The target is a putative zinc ribbon domain-containing protein.

Target sequence: MKKYKTCQSCGMPLSKDELGGGTEKDGSKSTKYCSHCYMNGEFTQNITAIEMQKFVQNHMIENMKMPKFIAKFFSRGIPKLERWN

Starting nanobody binder, numbered sequentially along the chain: ELQLVESGGGLVQAGGSLTVSCAASGFRVSKYNMGWSRQAPGKERELVAGINPDGETVYADTVKGRFTISRDNAKNTLYLQMNSLKPEDTAMYYCARFDKGLNASAKFEYWGQGTQVTVSG

Modelled complex:
């Protein structure tokens, strides 16, 4: 059984999700997606990989005060996550 | 429990070299965005080098060409090789893990206690 360490939508560590993961249609916990991204078997955000990458990038800049070029560098991996492929 | 422990700091003459290390536990360094930051007295912390899970690296302009970030995945350890050191490189050097996410209430950066690098002369 493959166990993901990070949300395959936004990259957040799944251990940080207070709800223990998103939910499948049958109510069981997702092993791939966090509760902010995935509920009732569906993604909560109908967006592109590039839009998700931008949202994560902006969080790094604003919350972590990360220089823009480093935030862009650290968010490159978002489009490679399983949700987007 | 996540831990980052830096070591290898010390006093070095200007023009010299030094390598600092960061031993990680509780997670695999190869799976996360990792970096080195530094903080001189009275200044804000400055991220000087980063490495992503793919092994690609990024550097601040102030250290580009002189500093090299690397990792040893078998030892779960991050390194910063510092060459051509200058007095302005004097700072506490911190190893860090930077997480991705959208949840504003969660902690997304983890730091070690730091290791002091002092460049004299």
């Amino acid at each position: 059984m493959k166990k993901y360490k990070t949300c395959q939508s936004c990259g957040m560590p799944l251990s940080k999700d207070e709800l223990g993961g998103g939910t499948e249609k049958d109510g069981s916990k997702s092993t791939k997606y966090c509760s902010h991204c995935y509920m009732n078997g569906e993604f909560t955000q109908n967006i592109t990989a590039i839009e998700m990458q931008k949202f994560v990038q902006n969080h790094m800049i604003e919350n972590m005060k990360m220089p823009k070029f480093i935030a862009k560098f650290f968010s490159r991996g978002i489009p490679k996550l399983e949700r987007w492929n | 429990e996540l831990q980052l422990v830096e070591s290898g700091g010390g006093l070095v003459q200007a023009g010299g070299s030094l390598t600092v290390s960061c031993a990680a536990s509780g997670f695999r360094v190869s799976k996360y965005n990792m970096g080195w930051s530094r903080q001189a007295p009275g200044k804000e912390r400055e991220l000087v080098a980063g490495i992503n899970p793919d092994g690609e690296t990024v550097y601040a302009d102030t250290v580009k060409g002189r500093f090299t970030i690397s990792r040893d995945n078998a030892k779960n350890t991050l390194y910063l090789q510092m060459n051509s050191l200058k007095p302005e490189d004097t700072a506490m050097y911190y190893c860090a893990r930077f997480d991705k996410g959208l949840n504003a209430s969660a902690k997304f950066e983890y730091w070690g206690q730091g290791t002091q690098v002092t460049v004299s002369g």

All structures and binding outcomes here are computed, not measured.

## Trial 1: position 102

Mutating leucine 102 to isoleucine seemingly raises predicted affinity above that of the starting design. This CDR3 residue stays against target Cys10, Met52 and Phe55 and trades Val56 for His36. Isoleucine branches closer to the backbone, which may suit this largely nonpolar site. The mutation is kept.

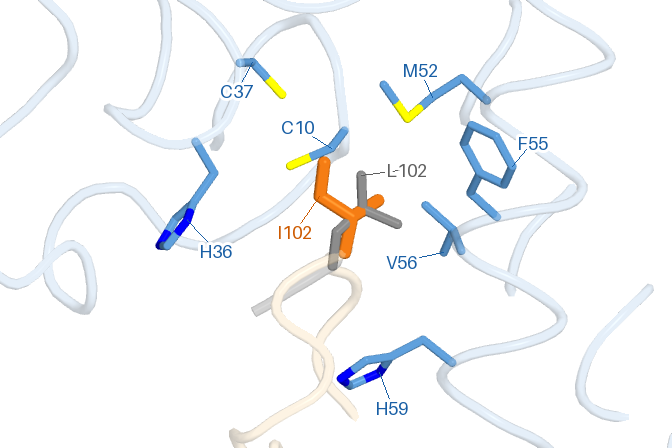
Leucine 102 (old side chain, gray) to isoleucine (new, orange), with target residues including Cys10, His36, Met52 and Phe55 in blue. Here and below, any dashes link polar atoms that lie close in one sampled model; the description keeps to bonds found in a majority of the models.

## Trial 2: positions 31 and 100

Lysine 31 to aspartate with lysine 100 to leucine is expected to strengthen the complex. In CDR1, Asp31 forms a salt bridge with target Lys5, where lysine has no stable partner. Leu100 retains target Gly11, Val56, Met60 and Ile78 and adds Ser75. Either pairing opposite charges or removing a charge from nonpolar surroundings could help, and both mutations carry forward.

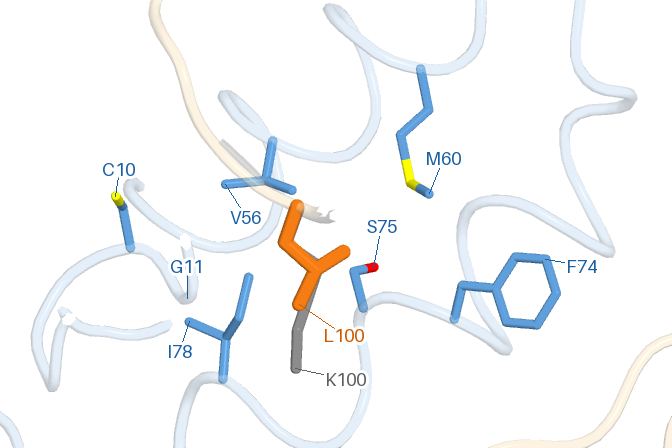
Lysine 100 to leucine, with target Gly11, Val56, Met60, Ser75 and Ile78.

## Trial 3: positions 97 and 98

The verdict on arginine 97 to phenylalanine with phenylalanine 98 to tyrosine is greatly reduced predicted binding. Phe97 rests against target Lys16 and Tyr98 adds target Met64, but binder Leu100 loses target Ile78. A hydroxyl among nonpolar residues may be costly, as may losing the arginine. Neither mutation is kept.

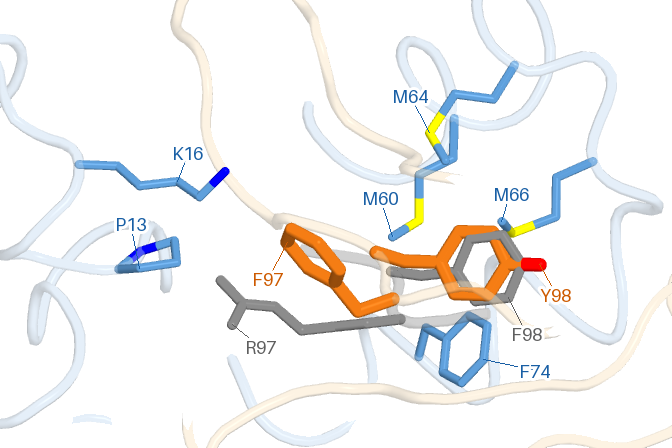
Arginine 97 to phenylalanine and phenylalanine 98 to tyrosine, with target Lys16, Met64, Met66 and Phe74.

## Trial 4: positions 32, 103 and 109

With tyrosine 32 to histidine, asparagine 103 to serine and glutamate 109 to glutamine, modelled affinity appears about equal to that of the best design so far. The residues retain target Pro13, His36 and Met64, respectively, although position 103 loses a backbone hydrogen bond to target His59. The set is dropped.

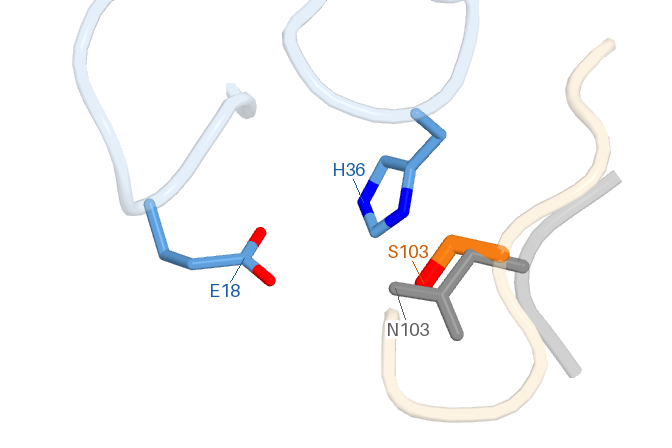
Asparagine 103 to serine, with target Glu18 and His36.

## Trial 5: positions 104 and 109

Alanine 104 to lysine with glutamate 109 to glutamine is expected to leave the complex about as stable. Lysine, like alanine, only grazes target His59 and Asn63, and position 109 meets target Met64 with or without a charge. Neither is adopted.

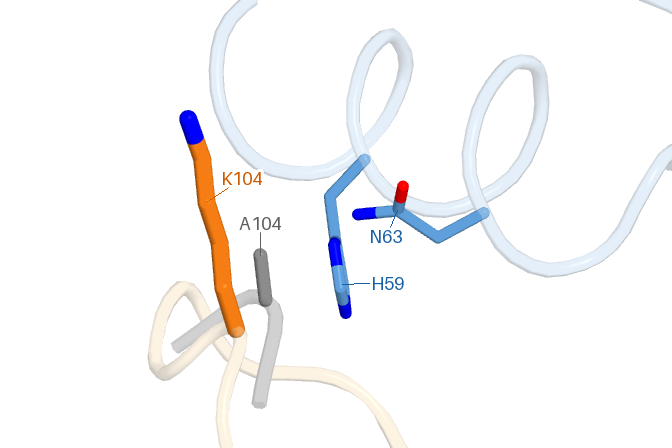
Alanine 104 to lysine, with target His59 and Asn63.

## Trial 6: positions 32 and 97

For tyrosine 32 to methionine with arginine 97 to leucine, the computed verdict is far weaker binding. Beforehand, Tyr32 lies against target Pro13, while Arg97 only brushes the target. The variant cannot be placed reliably, so contacts do not explain the loss. It is discarded.

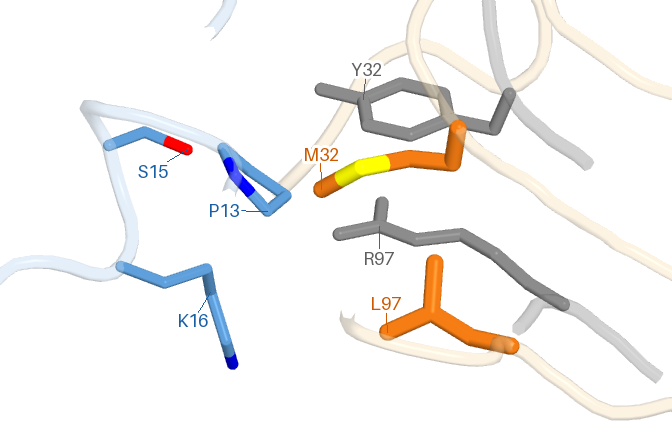
Tyrosine 32 to methionine and arginine 97 to leucine, with target Pro13, Ser15 and Lys16.

## Trial 7: positions 33, 50 and 56

Combining asparagine 33 to serine, glycine 50 to asparagine and glutamate 56 to aspartate gives much lower predicted affinity. The shorter Ser33 loses a hydrogen bond to the backbone of target Phe74, and Asp56 loses a salt bridge to target Arg76. Asn50 meets target Phe73 and Phe74, but the binder sits differently, obscuring individual effects. None is kept.

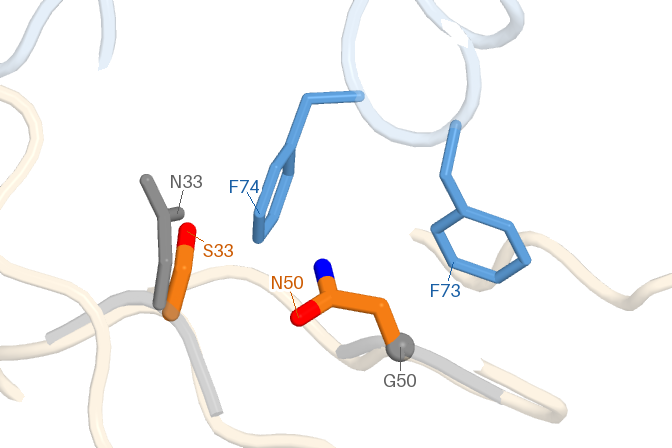
Asparagine 33 to serine and glycine 50 to asparagine near target Phe73 and Phe74, with the old binder overlaid on the new pose.

## Trial 8: position 106

Alanine 106 to threonine is expected to leave binding essentially unchanged. Alanine has no lasting contact, and threonine only skims target Lys16. Binder Tyr110 gains a hydrogen bond to that lysine without evident benefit, and the mutation is set aside.

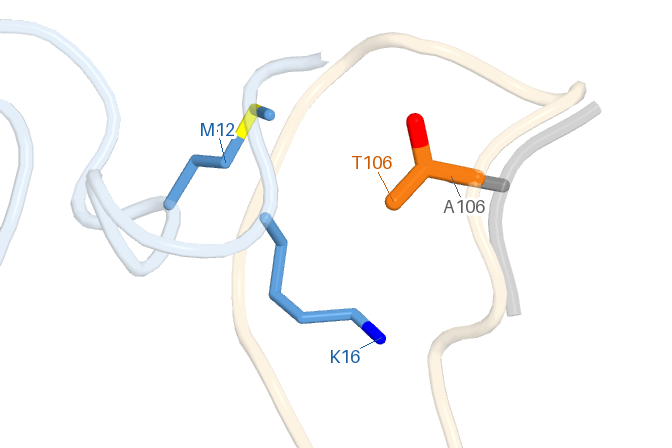
Alanine 106 to threonine, with target Met12 and Lys16.

## Trial 9: position 103

The verdict on asparagine 103 to serine alone is about the same predicted binding. Serine preserves the hydrogen bond to target His36 and the bond from its own backbone to target His59, so a smaller polar residue seems sufficient. The best design so far stands.

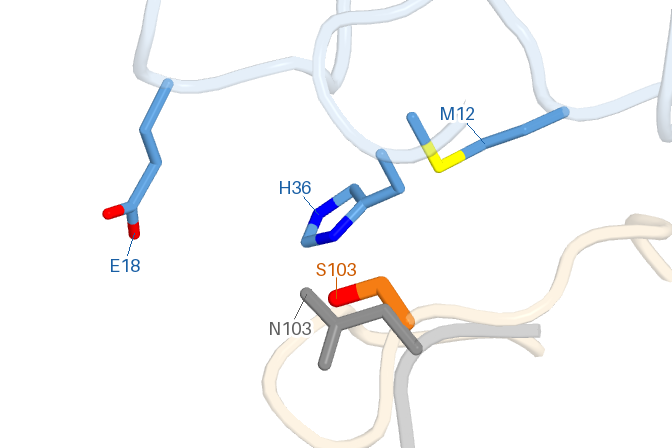
Asparagine 103 to serine, with target Met12, Glu18 and His36.

## Trial 10: positions 31, 50 and 98

With aspartate 31 to proline, glycine 50 to leucine and phenylalanine 98 to asparagine, modelled affinity is far lower. Pro31 cannot form the salt bridge to target Lys5, and polar Asn98 keeps target Phe74 but loses Met66. Leu50 adds bulk against target Phe73, and the binding pose changes. Any of these could contribute, and all three mutations are dropped.

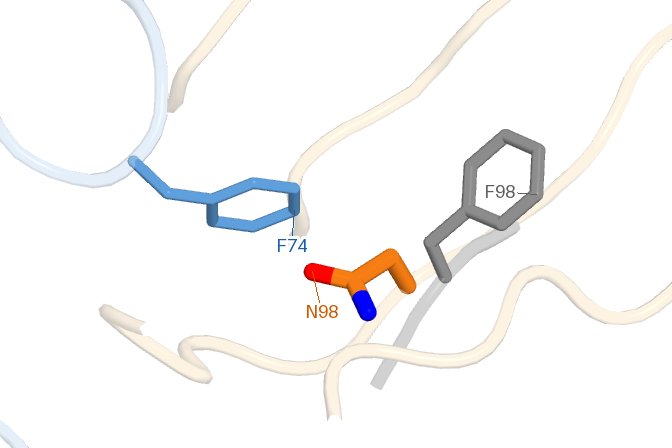
Phenylalanine 98 to asparagine near target Phe74, with the old binder overlaid on the new pose.

## Trial 11: positions 33, 97 and 109

Asparagine 33 to valine, arginine 97 to tryptophan and glutamate 109 to methionine are together expected to weaken the complex greatly. Valine's side chain cannot reproduce the hydrogen bond to target Phe74, but the variant's placement is too uncertain to assign new contacts. It is not retained.

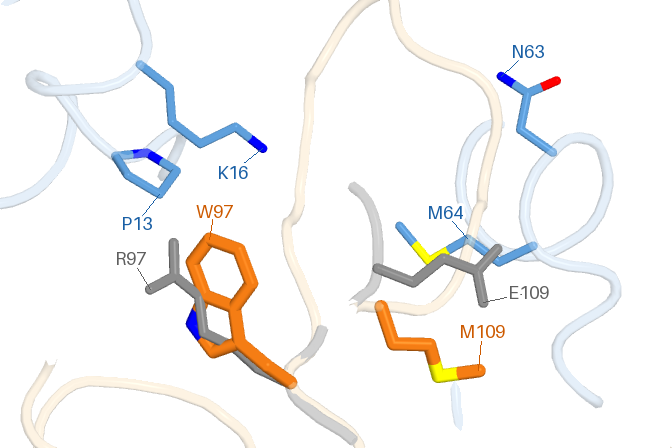
Arginine 97 to tryptophan and glutamate 109 to methionine, overlaid on the earlier pose, with target Pro13, Lys16, Asn63 and Met64.

## Trial 12: positions 103, 108 and 109

The computed verdict on asparagine 103 to serine, phenylalanine 108 to leucine and glutamate 109 to glutamine is improved binding. Position 108 shifts from target His59 and Met64 to Met12, while the other two keep their partners. Binder Phe98, Ile102 and Ser105 gain target Met64, Val56 and Glu18, respectively, although binder Asp99 and Lys107 lose polar links to target Lys16.

Earlier neutral results with Ser103 and Gln109 suggest that the smaller leucine helps CDR3 settle, but it is not tested alone. All three carry forward.

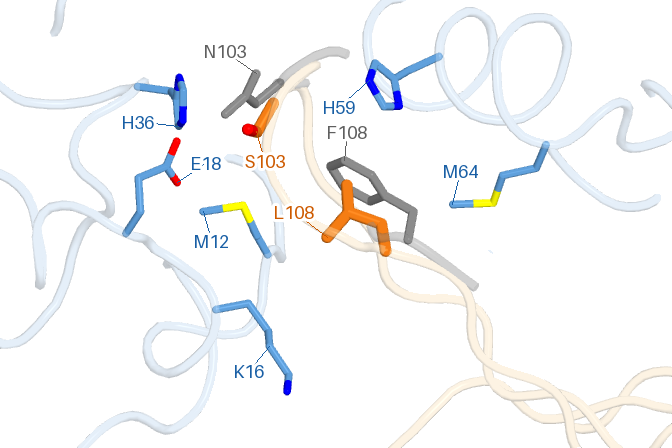
Asparagine 103 to serine and phenylalanine 108 to leucine, with target Met12, His36, His59 and Met64.

## Trial 13: positions 32, 54 and 106

Tyrosine 32 to histidine, aspartate 54 to alanine and alanine 106 to threonine seemingly lift predicted affinity above that of the best design so far. Thr106 lies against target Met12 and hydrogen-bonds to Glu18 and His36, replacing bonds from binder Ser105 and Ser103. His32 has less contact with target Pro13, and neither residue at position 54 engages the target consistently. All three are kept.

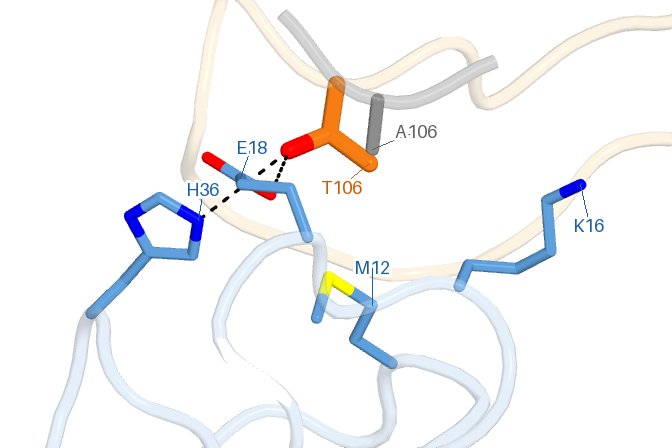
Alanine 106 to threonine, with target Met12, Glu18 and His36.

## Trial 14: position 106

Reverting threonine 106 to alanine is expected to leave the complex about as strong. The threonine's hydrogen bonds disappear, while binder Ser103 regains its bond to target His36, perhaps compensating. Those threonine contacts therefore do not explain the preceding gain. Thr106 stays.

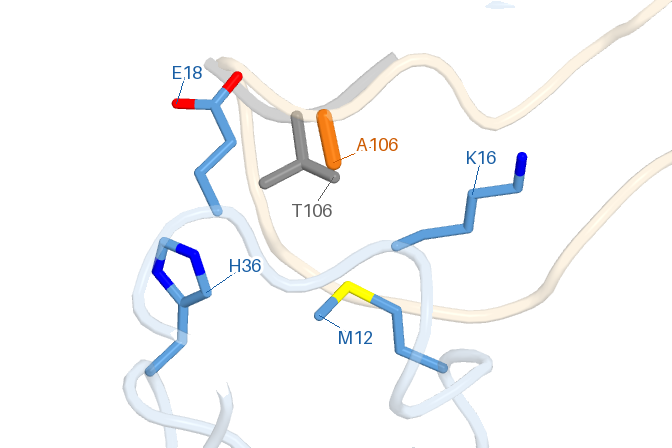
Threonine 106 to alanine, with target Met12, Glu18 and His36.

## Trial 15: positions 33, 98 and 109

For asparagine 33 to leucine, phenylalanine 98 to tyrosine and glutamine 109 to methionine, the verdict is sharply reduced predicted binding. All three keep their packing partners, but Met109 loses glutamine's hydrogen bond to the backbone of target Asn63. Tyr98 again brings a hydroxyl toward target Met64, Met66 and Phe74, a possible mismatch. The set is rejected.

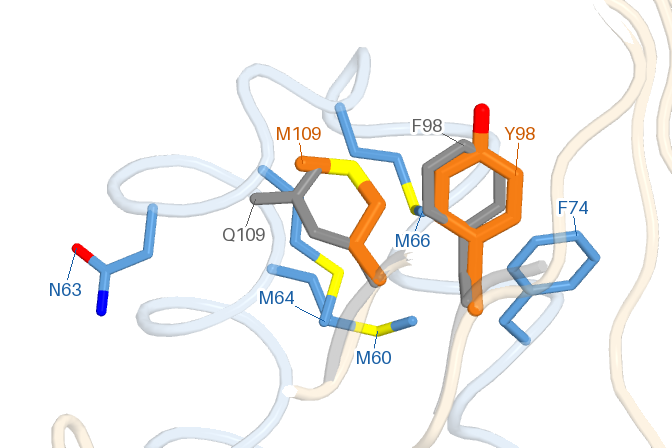
Phenylalanine 98 to tyrosine and glutamine 109 to methionine, with target Asn63, Met64, Met66 and Phe74.

## Trial 16: positions 33 and 50

Asparagine 33 to leucine with glycine 50 to methionine gives much lower modelled affinity. Both original residues lie near target Phe74, so larger side chains might crowd it, but no dependable bound arrangement emerges to confirm this. Neither is kept.

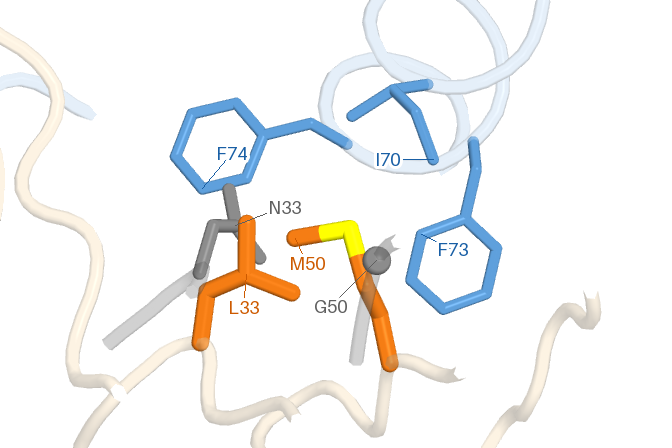
Asparagine 33 to leucine and glycine 50 to methionine, with target Ile70, Phe73 and Phe74.

## Trial 17: positions 31, 52 and 103

Aspartate 31 to threonine, asparagine 52 to tyrosine and serine 103 to leucine are expected to weaken the complex severely. Tyr52 adds target Phe74, but neutral Thr31 loses the salt bridge to target Lys5. Leu103 stays on target His36, while binder Thr106 loses target Met12, Glu18 and His36. The added packing apparently cannot offset these losses, and the variant is dropped.

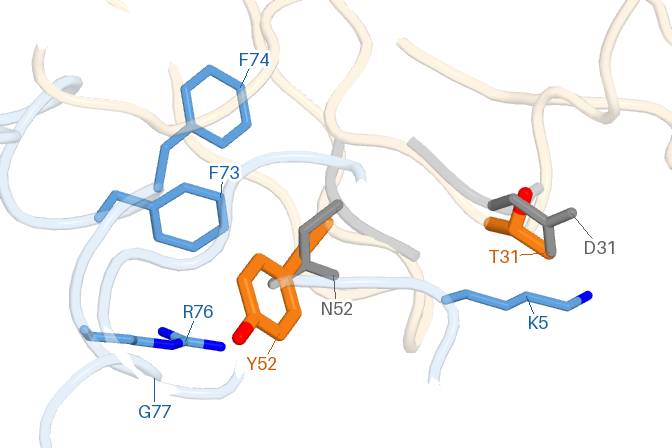
Aspartate 31 to threonine and asparagine 52 to tyrosine, with target Lys5, Phe73 and Phe74.

## Trial 18: positions 31, 100 and 108

The computed verdict on aspartate 31 to glutamate, leucine 100 to isoleucine and leucine 108 to phenylalanine is far weaker binding. Glu31 preserves the salt bridge, but Ile100 loses target Ser75. Phe108 leaves target Met12 for Met64, which binder Phe98 loses, and binder Leu47 loses target Met66 and Pro67. With charges unchanged, side-chain shape is the likely cause. None is adopted.

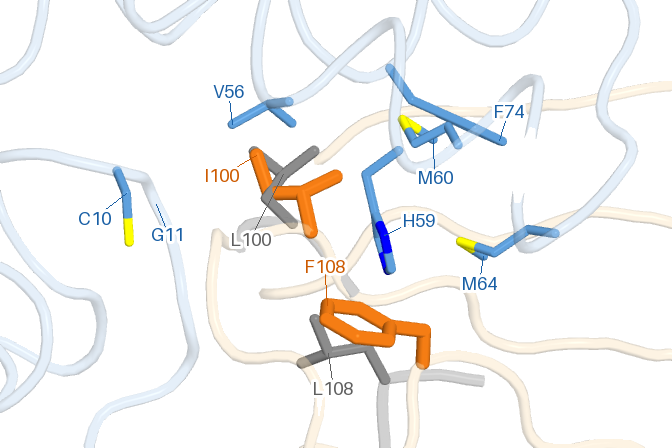
Leucine 100 to isoleucine and leucine 108 to phenylalanine, with target Val56, His59, Met60 and Met64.

## Trial 19: positions 33 and 110

With asparagine 33 to isoleucine and tyrosine 110 to glutamine, predicted affinity appears lower. Ile33 still meets target Phe74, but Gln110 lacks the ring that rests on target Lys16. Binder Asn52 and Leu100 also lose packing, apparently outweighing gains such as a salt bridge from binder Asp99 to target Lys16. Neither mutation is kept.

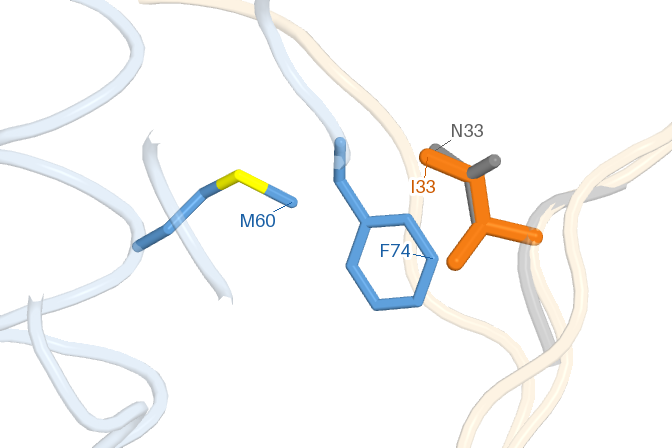
Asparagine 33 to isoleucine, with target Met60 and Phe74.

## The resulting design

The overall best design comes from trial 13 and is predicted to bind far better than the start. Its new residues are Asp31, His32, Ala54, Leu100, Ile102, Ser103, Thr106, Leu108 and Gln109, and its interface is modelled with confidence.

Final sequence: ELQLVESGGGLVQAGGSLTVSCAASGFRVSDHNMGWSRQAPGKERELVAGINPAGETVYADTVKGRFTISRDNAKNTLYLQMNSLKPEDTAMYYCARFDLGISASTKLQYWGQGTQVTVSG

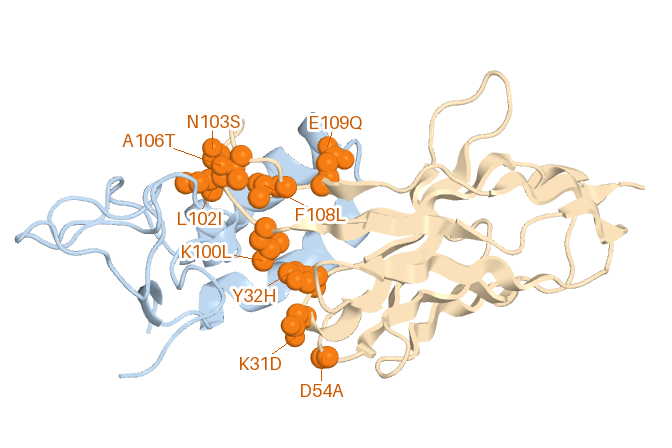
The final complex, with the target pale blue, the binder pale orange and side chains that differ from the start as orange spheres.

The predictions favor a closely fitted nonpolar core. In CDR3, Leu100 meets target Val56, Met60 and Ile78, Phe98 meets target Met64, Met66 and Phe74, and Leu108 meets target Met12 and His59. Binder Leu47 and Val58 cover the surface around target Ile70. Isoleucine at binder position 102 is the only gain shown by a single mutation.

Around this core, the favored designs have polar partners: binder Asp31 and Glu56 opposite target Lys5 and Arg76, and a small hydrogen-bonding residue at 103 or 106 near target His36. They also keep binder Asn33 against target Phe74 and aromatic Tyr110 against target Lys16.

The predictions disfavor binders that replace Asn33 or Arg97, enlarge Gly50, put a more polar side chain at 98 or remove the negative charge at 31. Each of these changes appears only alongside others, so its individual cost remains an inference.